Researcher: Which surface of the target, a PilZ domain-containing protein, does this antibody Fv cover? Here are the sequences.

Target: MSEEKNNVENELVLDSTISTVILHIFKPSGEELNLSNKLDIEIQSITKHGIEFRTFFCLKKKMSFCFELVLNDEYKIVLVAEIADIIEEQDDYIYKCRYLHLSSMEESRINEYLGRHMVRKEG

Starting design: VH: EVQLQQSGAELVRPGASVKLSCTASGFTIRGRPIHWVKQRPEQGLEWIGRIRASRGTTRYAPKFQDKATITADTSSNTAYLQLSSLTSEDTAVYYCTRLPRPSGRYFHYWGQGTTLTVSS VL: DIQMTQTTSSLSASLGDRVTISCRASQDIIDVLNWYQQKPDGTVKLLIYYADKLESGVPSRFSGSGSGTDYSLTISNLEQEDIATYFCQQGFGYDITFGGGTKVEIK

Predicted starting complex, target first:
Amino acid sequence: MSEEKNNVENELVLDSTISTVILHIFKPSGEELNLSNKLDIEIQSITKHGIEFRTFFCLKKKMSFCFELVLNDEYKIVLVAEIADIIEEQDDYIYKCRYLHLSSMEESRINEYLGRHMVRKEG
Amino acid sequence: EVQLQQSGAELVRPGASVKLSCTASGFTIRGRPIHWVKQRPEQGLEWIGRIRASRGTTRYAPKFQDKATITADTSSNTAYLQLSSLTSEDTAVYYCTRLPRPSGRYFHYWGQGTTLTVSS
Amino acid sequence: DIQMTQTTSSLSASLGDRVTISCRASQDIIDVLNWYQQKPDGTVKLLIYYADKLESGVPSRFSGSGSGTDYSLTISNLEQEDIATYFCQQGFGYDITFGGGTKVEIK
Repeated sequence: MSEEKNNVENELVLDSTISTVILHIFKPSGEELNLSNKLDIEIQSITKHGIEFRTFFCLKKKMSFCFELVLNDEYKIVLVAEIADIIEEQDDYIYKCRYLHLSSMEESRINEYLGRHMVRKEG
Repeated sequence: EVQLQQSGAELVRPGASVKLSCTASGFTIRGRPIHWVKQRPEQGLEWIGRIRASRGTTRYAPKFQDKATITADTSSNTAYLQLSSLTSEDTAVYYCTRLPRPSGRYFHYWGQGTTLTVSS
Repeated sequence: DIQMTQTTSSLSASLGDRVTISCRASQDIIDVLNWYQQKPDGTVKLLIYYADKLESGVPSRFSGSGSGTDYSLTISNLEQEDIATYFCQQGFGYDITFGGGTKVEIK
């Protein structure tokens, strides 16, 4: 079953991406960046420490953002993350992000989600 | 050396369609998106869209969604811009262009331009 | 989409002058702003990328500045070969857009 629940740094590579929108995004200075278009992202992977997402928008390291993540039918959380690294693929970007200021409850919910999906990933 | 060679000038009547070409050398178009830009006489530049030949995907500016079709033939290393239902507003110089790196969103390599004249 | 405005469509200056060309974005583009030179023969050349980075092979008399919504291109010592139209372009958003251009002439 899910013997991998105890593994450190388990990464969930999603079979299909999770589409969501960034609710608020901030420059490295902390000033909010107001956008005329909503910032749609596609989450590629989720770990207990952060996410990776894809977007066409050209963002920068140290920008922070709020997003809503529906982990399953019972779990909906609003998380804050910071862009730590940028991988360029043609005219798309993959942004490696770490969570900021996780509560114990948020951390627990993310860990439970990863444990359930690691079992499903077994093929 | 990276080069983009565009097809020659076109003179067409209103209502027709035209297909402009852009042949790359010094790189393969499978590895880099090709972008198209329009410039009307004595006016600014307008981004039309791009093709990502590796994925077979296109993206268009809203203004050109129903006017332009961008395609590619990786065997001939050539991208194409097709314009339909031509009007006098389509009279312009059309450039193909490429980024120096995948995500820079700045256009270092430009074709020489193709002049399209739509005249009644 | 993000609109780019160059309010000055043309300007005249003397050789050796310091010329500044302005560009405004309809929203903050976090320095994803590029400058191009188009010569009278139609040849287009990148000058400045990401607001202030000078492209290789471009003379150091060209410089870029600005942040947020307001950006400028400066030619510190205008030369005859700088007679051209200058365009700004944002690459931040979903769509790429250009300013209307600023034509520089020698008076």

Modeller: Mostly loops. The light chain covers a hydrophobic patch around target Leu33, Phe57 and Cys58, while the heavy chain faces an acidic stretch from target Glu88 to Asp92. Numbering is sequential along each chain. All structures and outcomes here are predictions, so experiments could disagree. Each mutant is compared with the reference, the best design so far.

Researcher: Is light p.Val32His/p.Tyr94Trp favourable for binding?

Modeller: No, it is predicted to be very unfavourable. In the reference, Val32 rests against target Cys58, and Tyr94 against target Phe56 and Phe57. Both replacements are larger and may crowd the patch, but the mutant has no reliable placement to inspect.

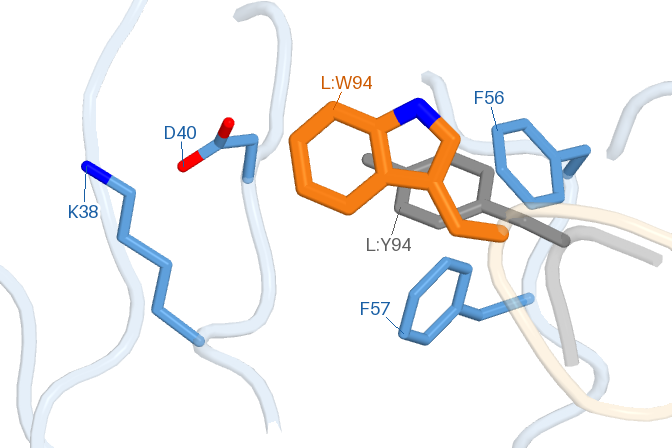
Light p.Tyr94Trp near target Asp40, Phe56 and Phe57, with the old side chain gray, the new one orange and target residues blue. Throughout, dashed lines are the polar contacts of just the one model drawn; the text goes by what most predictions agree on, which may be fewer bonds.

Researcher: Does light p.Asp28Ser/p.Phe92Trp make it bind better?

Modeller: No, predicted binding falls sharply. Serine gives up the charge that pairs Asp28 with target Lys27. Phe92 nestles among target Leu35, Phe57, Cys58 and Leu59, where tryptophan may not fit. With the docking uncertain, either could be responsible.

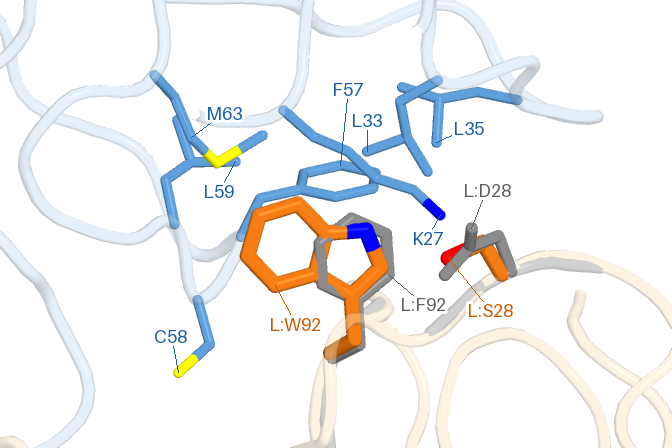
Light p.Asp28Ser/p.Phe92Trp overlaid on the reference pose, near target Lys27, Leu35 and Phe57.

Researcher: Is light p.Asp28Leu/p.Gly91Ser worth synthesizing for tighter binding?

Modeller: No, it is expected to bind far worse, and no dependable complex emerges. Leucine might preserve Asp28's contact with target Leu33, but not its salt bridge. Gly91 only grazes target Cys58, though a side chain there could disturb CDR-L3.

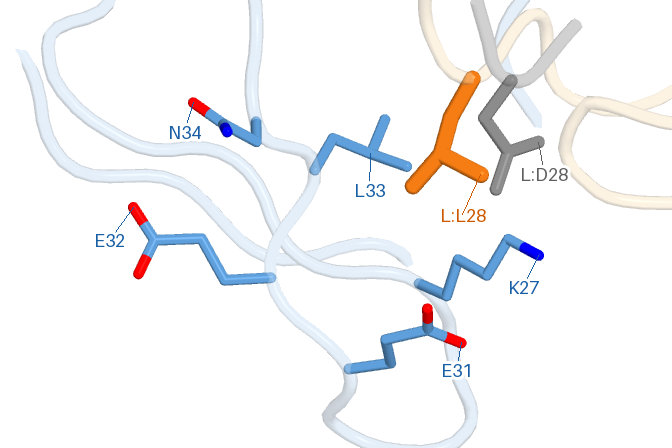
Light p.Asp28Leu beside target Lys27, Glu31 and Leu33.

Researcher: Would light p.Ile30Gly/p.Val32Pro be favourable?

Modeller: No, strongly unfavourable in the model. Ile30 lies against target Leu33, Lys60 and Met63, and its backbone hydrogen-bonds to that lysine. Glycine removes the side chain, and proline may reshape CDR-L1, although the new arrangement is unresolved.

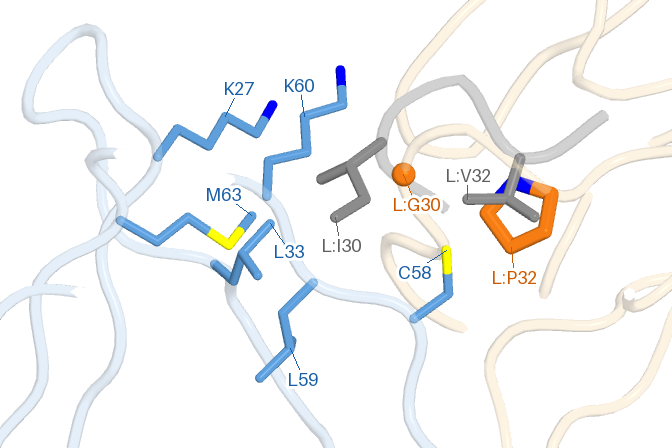
Light p.Ile30Gly/p.Val32Pro near target Leu33, Cys58, Lys60 and Met63.

Researcher: Does binding improve with heavy p.Arg105Leu and light p.Gly93Pro?

Modeller: No, computed binding is much weaker, with no trustworthy pose. Heavy Arg105 hydrogen-bonds to the backbone of target Phe56 and Asp91, which a leucine side chain cannot do. Light Gly93 makes little contact, but proline could strain its loop.

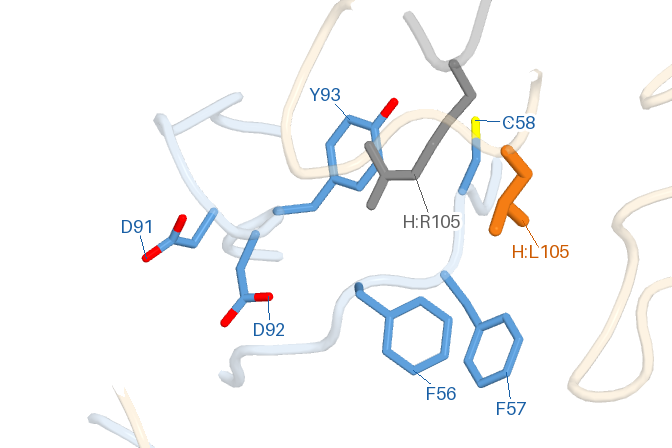
Heavy p.Arg105Leu near target Phe56, Asp91 and Tyr93.

Researcher: Is heavy p.Gly104Tyr/p.Arg105Ser worth making?

Modeller: No, it is predicted to bind worse. Gly104 only brushed target Tyr93, whereas Tyr104 packs against target Glu88, and heavy Arg101 gains contacts nearby. However, Ser105 keeps none of the arginine's contacts. Heavy Arg50 also loses its salt bridge to target Asp91, and light Phe92 its backbone bond to target Cys58. The gains apparently don't cover these losses.

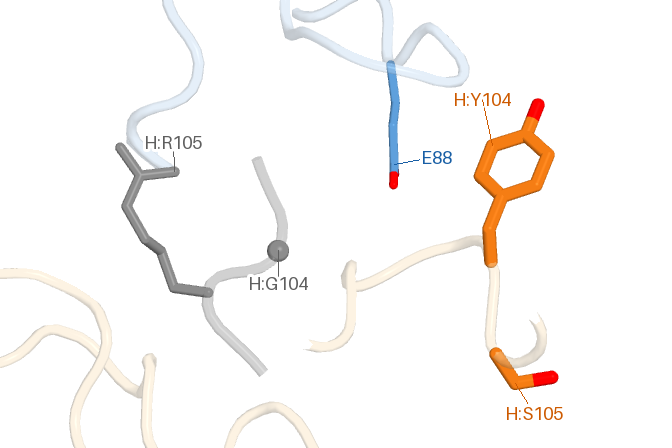
Heavy p.Gly104Tyr/p.Arg105Ser near target Glu88, with the reference binder overlaid on the new pose.

Researcher: Is heavy p.Ser103Trp with light p.Val32Met a favourable change?

Modeller: No, the prediction is far less favourable. Heavy Ser103 sits against target Tyr93, and light Val32 against target Cys58. Extra bulk may be unwelcome at either, but the placement is too doubtful to tell.

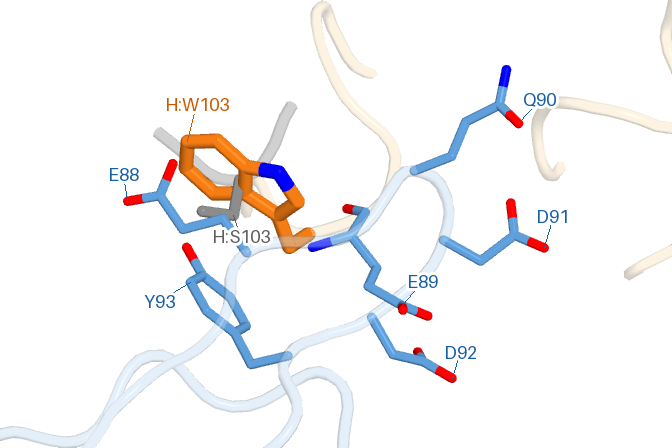
Heavy p.Ser103Trp beside target residues Glu88 to Tyr93.

Researcher: Does heavy p.Ser103Arg with light p.Ile30Tyr bind better?

Modeller: No, modelled binding drops steeply, without a settled pose. Arginine complements the nearby acids in charge, yet needs much more room than serine. Tyrosine likewise puts a broad ring where isoleucine fitted.

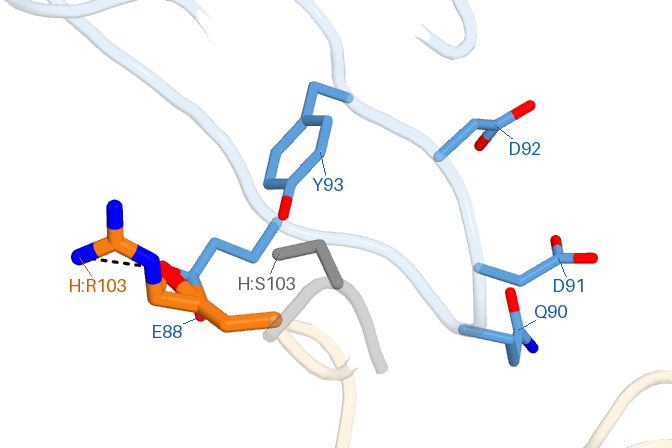
Heavy p.Ser103Arg near target Glu88, Asp91, Asp92 and Tyr93.

Researcher: Is heavy p.Arg101Tyr with light p.Ile30Tyr worth synthesizing?

Modeller: No, expect far weaker binding. The docking is again uncertain. Heavy Arg101 only skims target Glu88, so suspicion falls on the recurring light Tyr30, though no mutant isolates it.

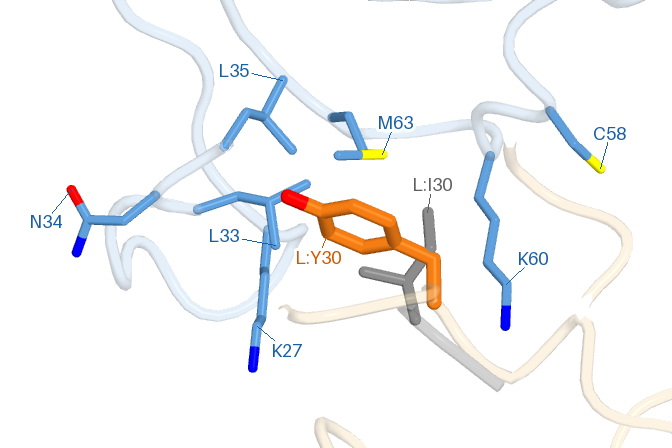
Light p.Ile30Tyr overlaid on the reference pose, near target Leu33, Lys60 and Met63.

Researcher: Is heavy p.Arg52Asn/p.Leu99Phe favourable?

Modeller: Yes, it is predicted to be favourable and becomes the reference. Arg52 formed salt bridges with target Asp91 and Asp92. Asn52 instead hydrogen-bonds to target Asp91 and packs against target Gln90. Heavy Arg55 now pairs with target Asp91, while heavy Arg30 and Ser103 gain hydrogen bonds along that loop. A shorter, neutral residue may let this arginine-rich surface settle closer. Leu99 hardly reached the target and Phe99 has no lasting contact, but it could help indirectly.

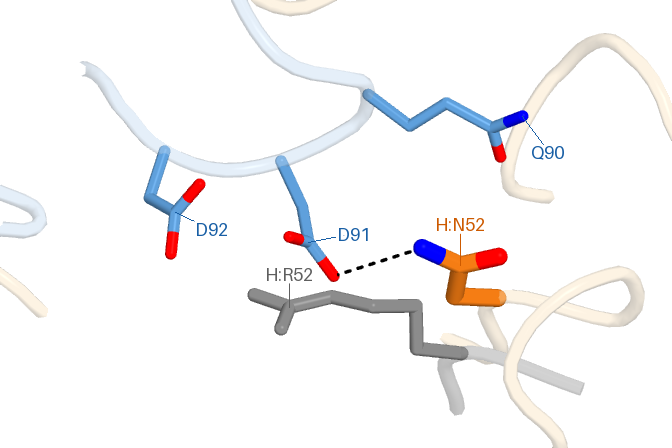
Heavy p.Arg52Asn beside target Gln90, Asp91 and Asp92.

Researcher: On that reference, does heavy p.Ser54Pro with light p.Tyr94Leu improve binding?

Modeller: No, predicted binding is much worse. Proline loses heavy Ser54's hydrogen bond to target Gln90, and the bonds from heavy Arg30 and Asn52 disappear too, suggesting a disturbed CDR-H2. Light Leu94 still packs against target Phe56 and Phe57, but lacks the bond tyrosine makes to target Asp40's backbone in this reference.

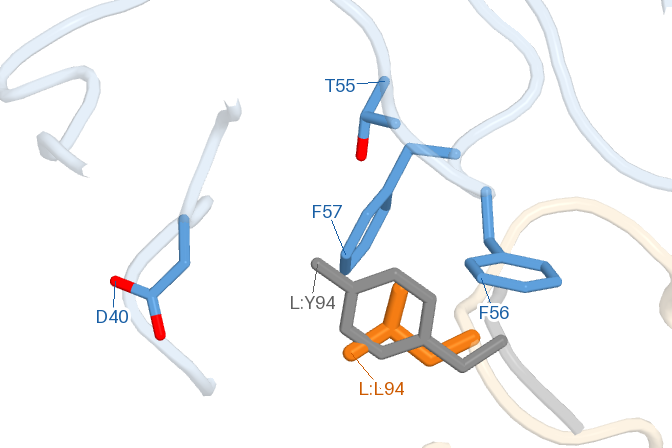
Light p.Tyr94Leu near target Asp40, Phe56 and Phe57.

Researcher: Is heavy p.Arg55His with light p.Phe92Tyr worth making?

Modeller: No, it is expected to bind far worse and has no credible pose. Heavy Arg55 sits near the like-charged target Arg54, but forms salt bridges with target Glu89, Asp91 and Asp92 that a mostly neutral histidine is unlikely to replace. Light Tyr92 would add a hydroxyl to hydrophobic surroundings.

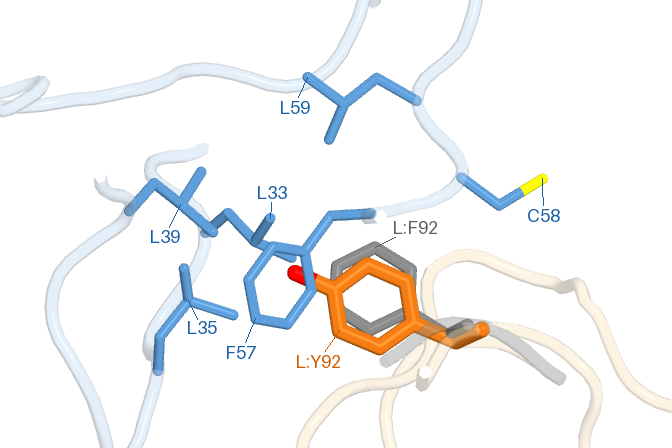
Light p.Phe92Tyr among target Leu35, Phe57, Cys58 and Leu59.

Researcher: Would heavy p.Ser54Gly/p.Arg55Leu be favourable?

Modeller: No, it is computed to be unfavourable. Leu55 packs against target Gln90 and removes the like-charge pairing, but forfeits the salt bridges. Gly54 loses serine's hydrogen bond, and heavy Arg30 and Pro33 also let go of target Gln90. Those lost attractions probably outweigh the relief.

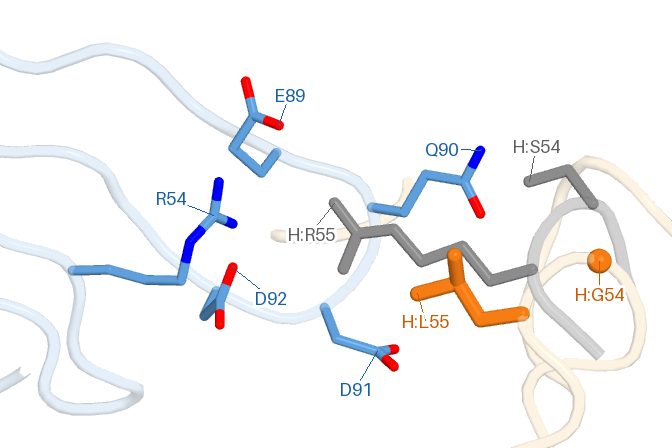
Heavy p.Ser54Gly/p.Arg55Leu near target Arg54, Gln90, Asp91 and Asp92.

Researcher: Does light p.Gly93Phe/p.Tyr94Asp make it bind better?

Modeller: Yes, predicted binding goes up, making this the reference. Phe93 packs against target Phe56 and Phe57, which glycine scarcely reached. Asp94 retains contact with target Phe56 but gives up target Phe57 and the Asp40 bond. In effect, the aromatic ring moves along by one position, perhaps to a better fit. Heavy Arg101 and Pro102 gain packing against target Glu88, although heavy Arg55 loses its bridge to target Asp91. The credit belongs to the pair.

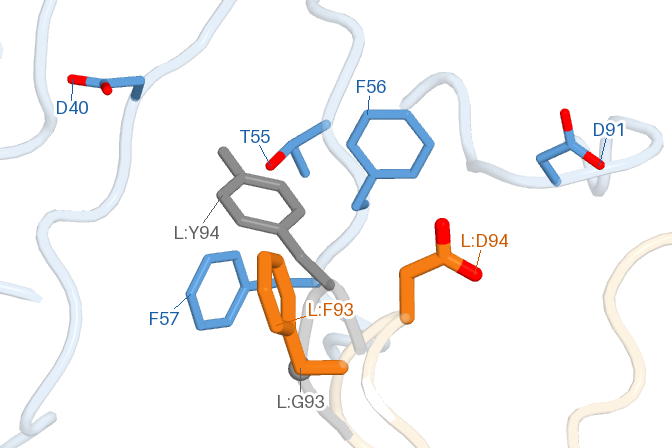
Light p.Gly93Phe/p.Tyr94Asp near target Asp40, Phe56 and Phe57.

Researcher: Which design is best overall?

Modeller: The one combining heavy p.Arg52Asn/p.Leu99Phe with light p.Gly93Phe/p.Tyr94Asp. It is predicted to bind far better than the start, with a confidently modelled interface.

Final design: VH: EVQLQQSGAELVRPGASVKLSCTASGFTIRGRPIHWVKQRPEQGLEWIGRINASRGTTRYAPKFQDKATITADTSSNTAYLQLSSLTSEDTAVYYCTRFPRPSGRYFHYWGQGTTLTVSS VL: DIQMTQTTSSLSASLGDRVTISCRASQDIIDVLNWYQQKPDGTVKLLIYYADKLESGVPSRFSGSGSGTDYSLTISNLEQEDIATYFCQQGFFDDITFGGGTKVEIK

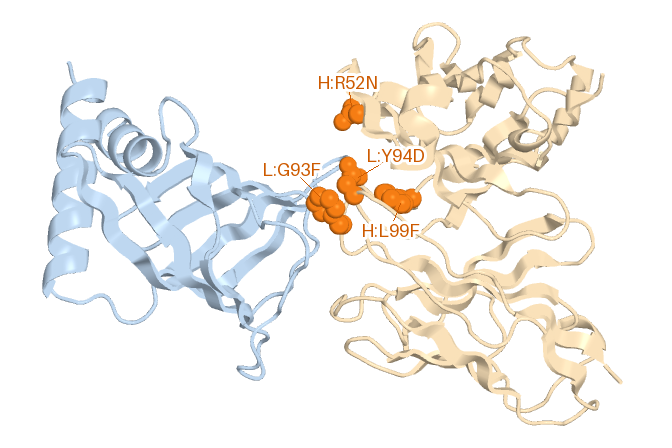
The final complex, with the target pale blue, the binder pale orange and side chains differing from the start as orange spheres.

Researcher: So what does this target want from a binder?

Modeller: On the hydrophobic patch, the predictions favour close-fitting nonpolar side chains: light Ile30, Val32 and Phe92, plus Phe93 alongside a small Asp94. At the edge, light Asp28 supplies a negative charge for target Lys27.

On the acidic stretch, they favour well-placed arginines mixed with small polar residues. Heavy Arg50 and Arg101 pair with target Asp91 and Glu88, heavy Arg105 reaches the target backbone, and heavy Asn52, Ser54 and Ser103 provide hydrogen bonds. Mutants replacing heavy Arg55 fare worse, though its salt bridges are absent from the final model.

The predictions argue against enlarging light Ile30, Val32, Phe92 or heavy Ser103, removing light Asp28 or heavy Arg105, and adding prolines to these loops. Since the mutations all come in pairs, each single-position preference remains an inference.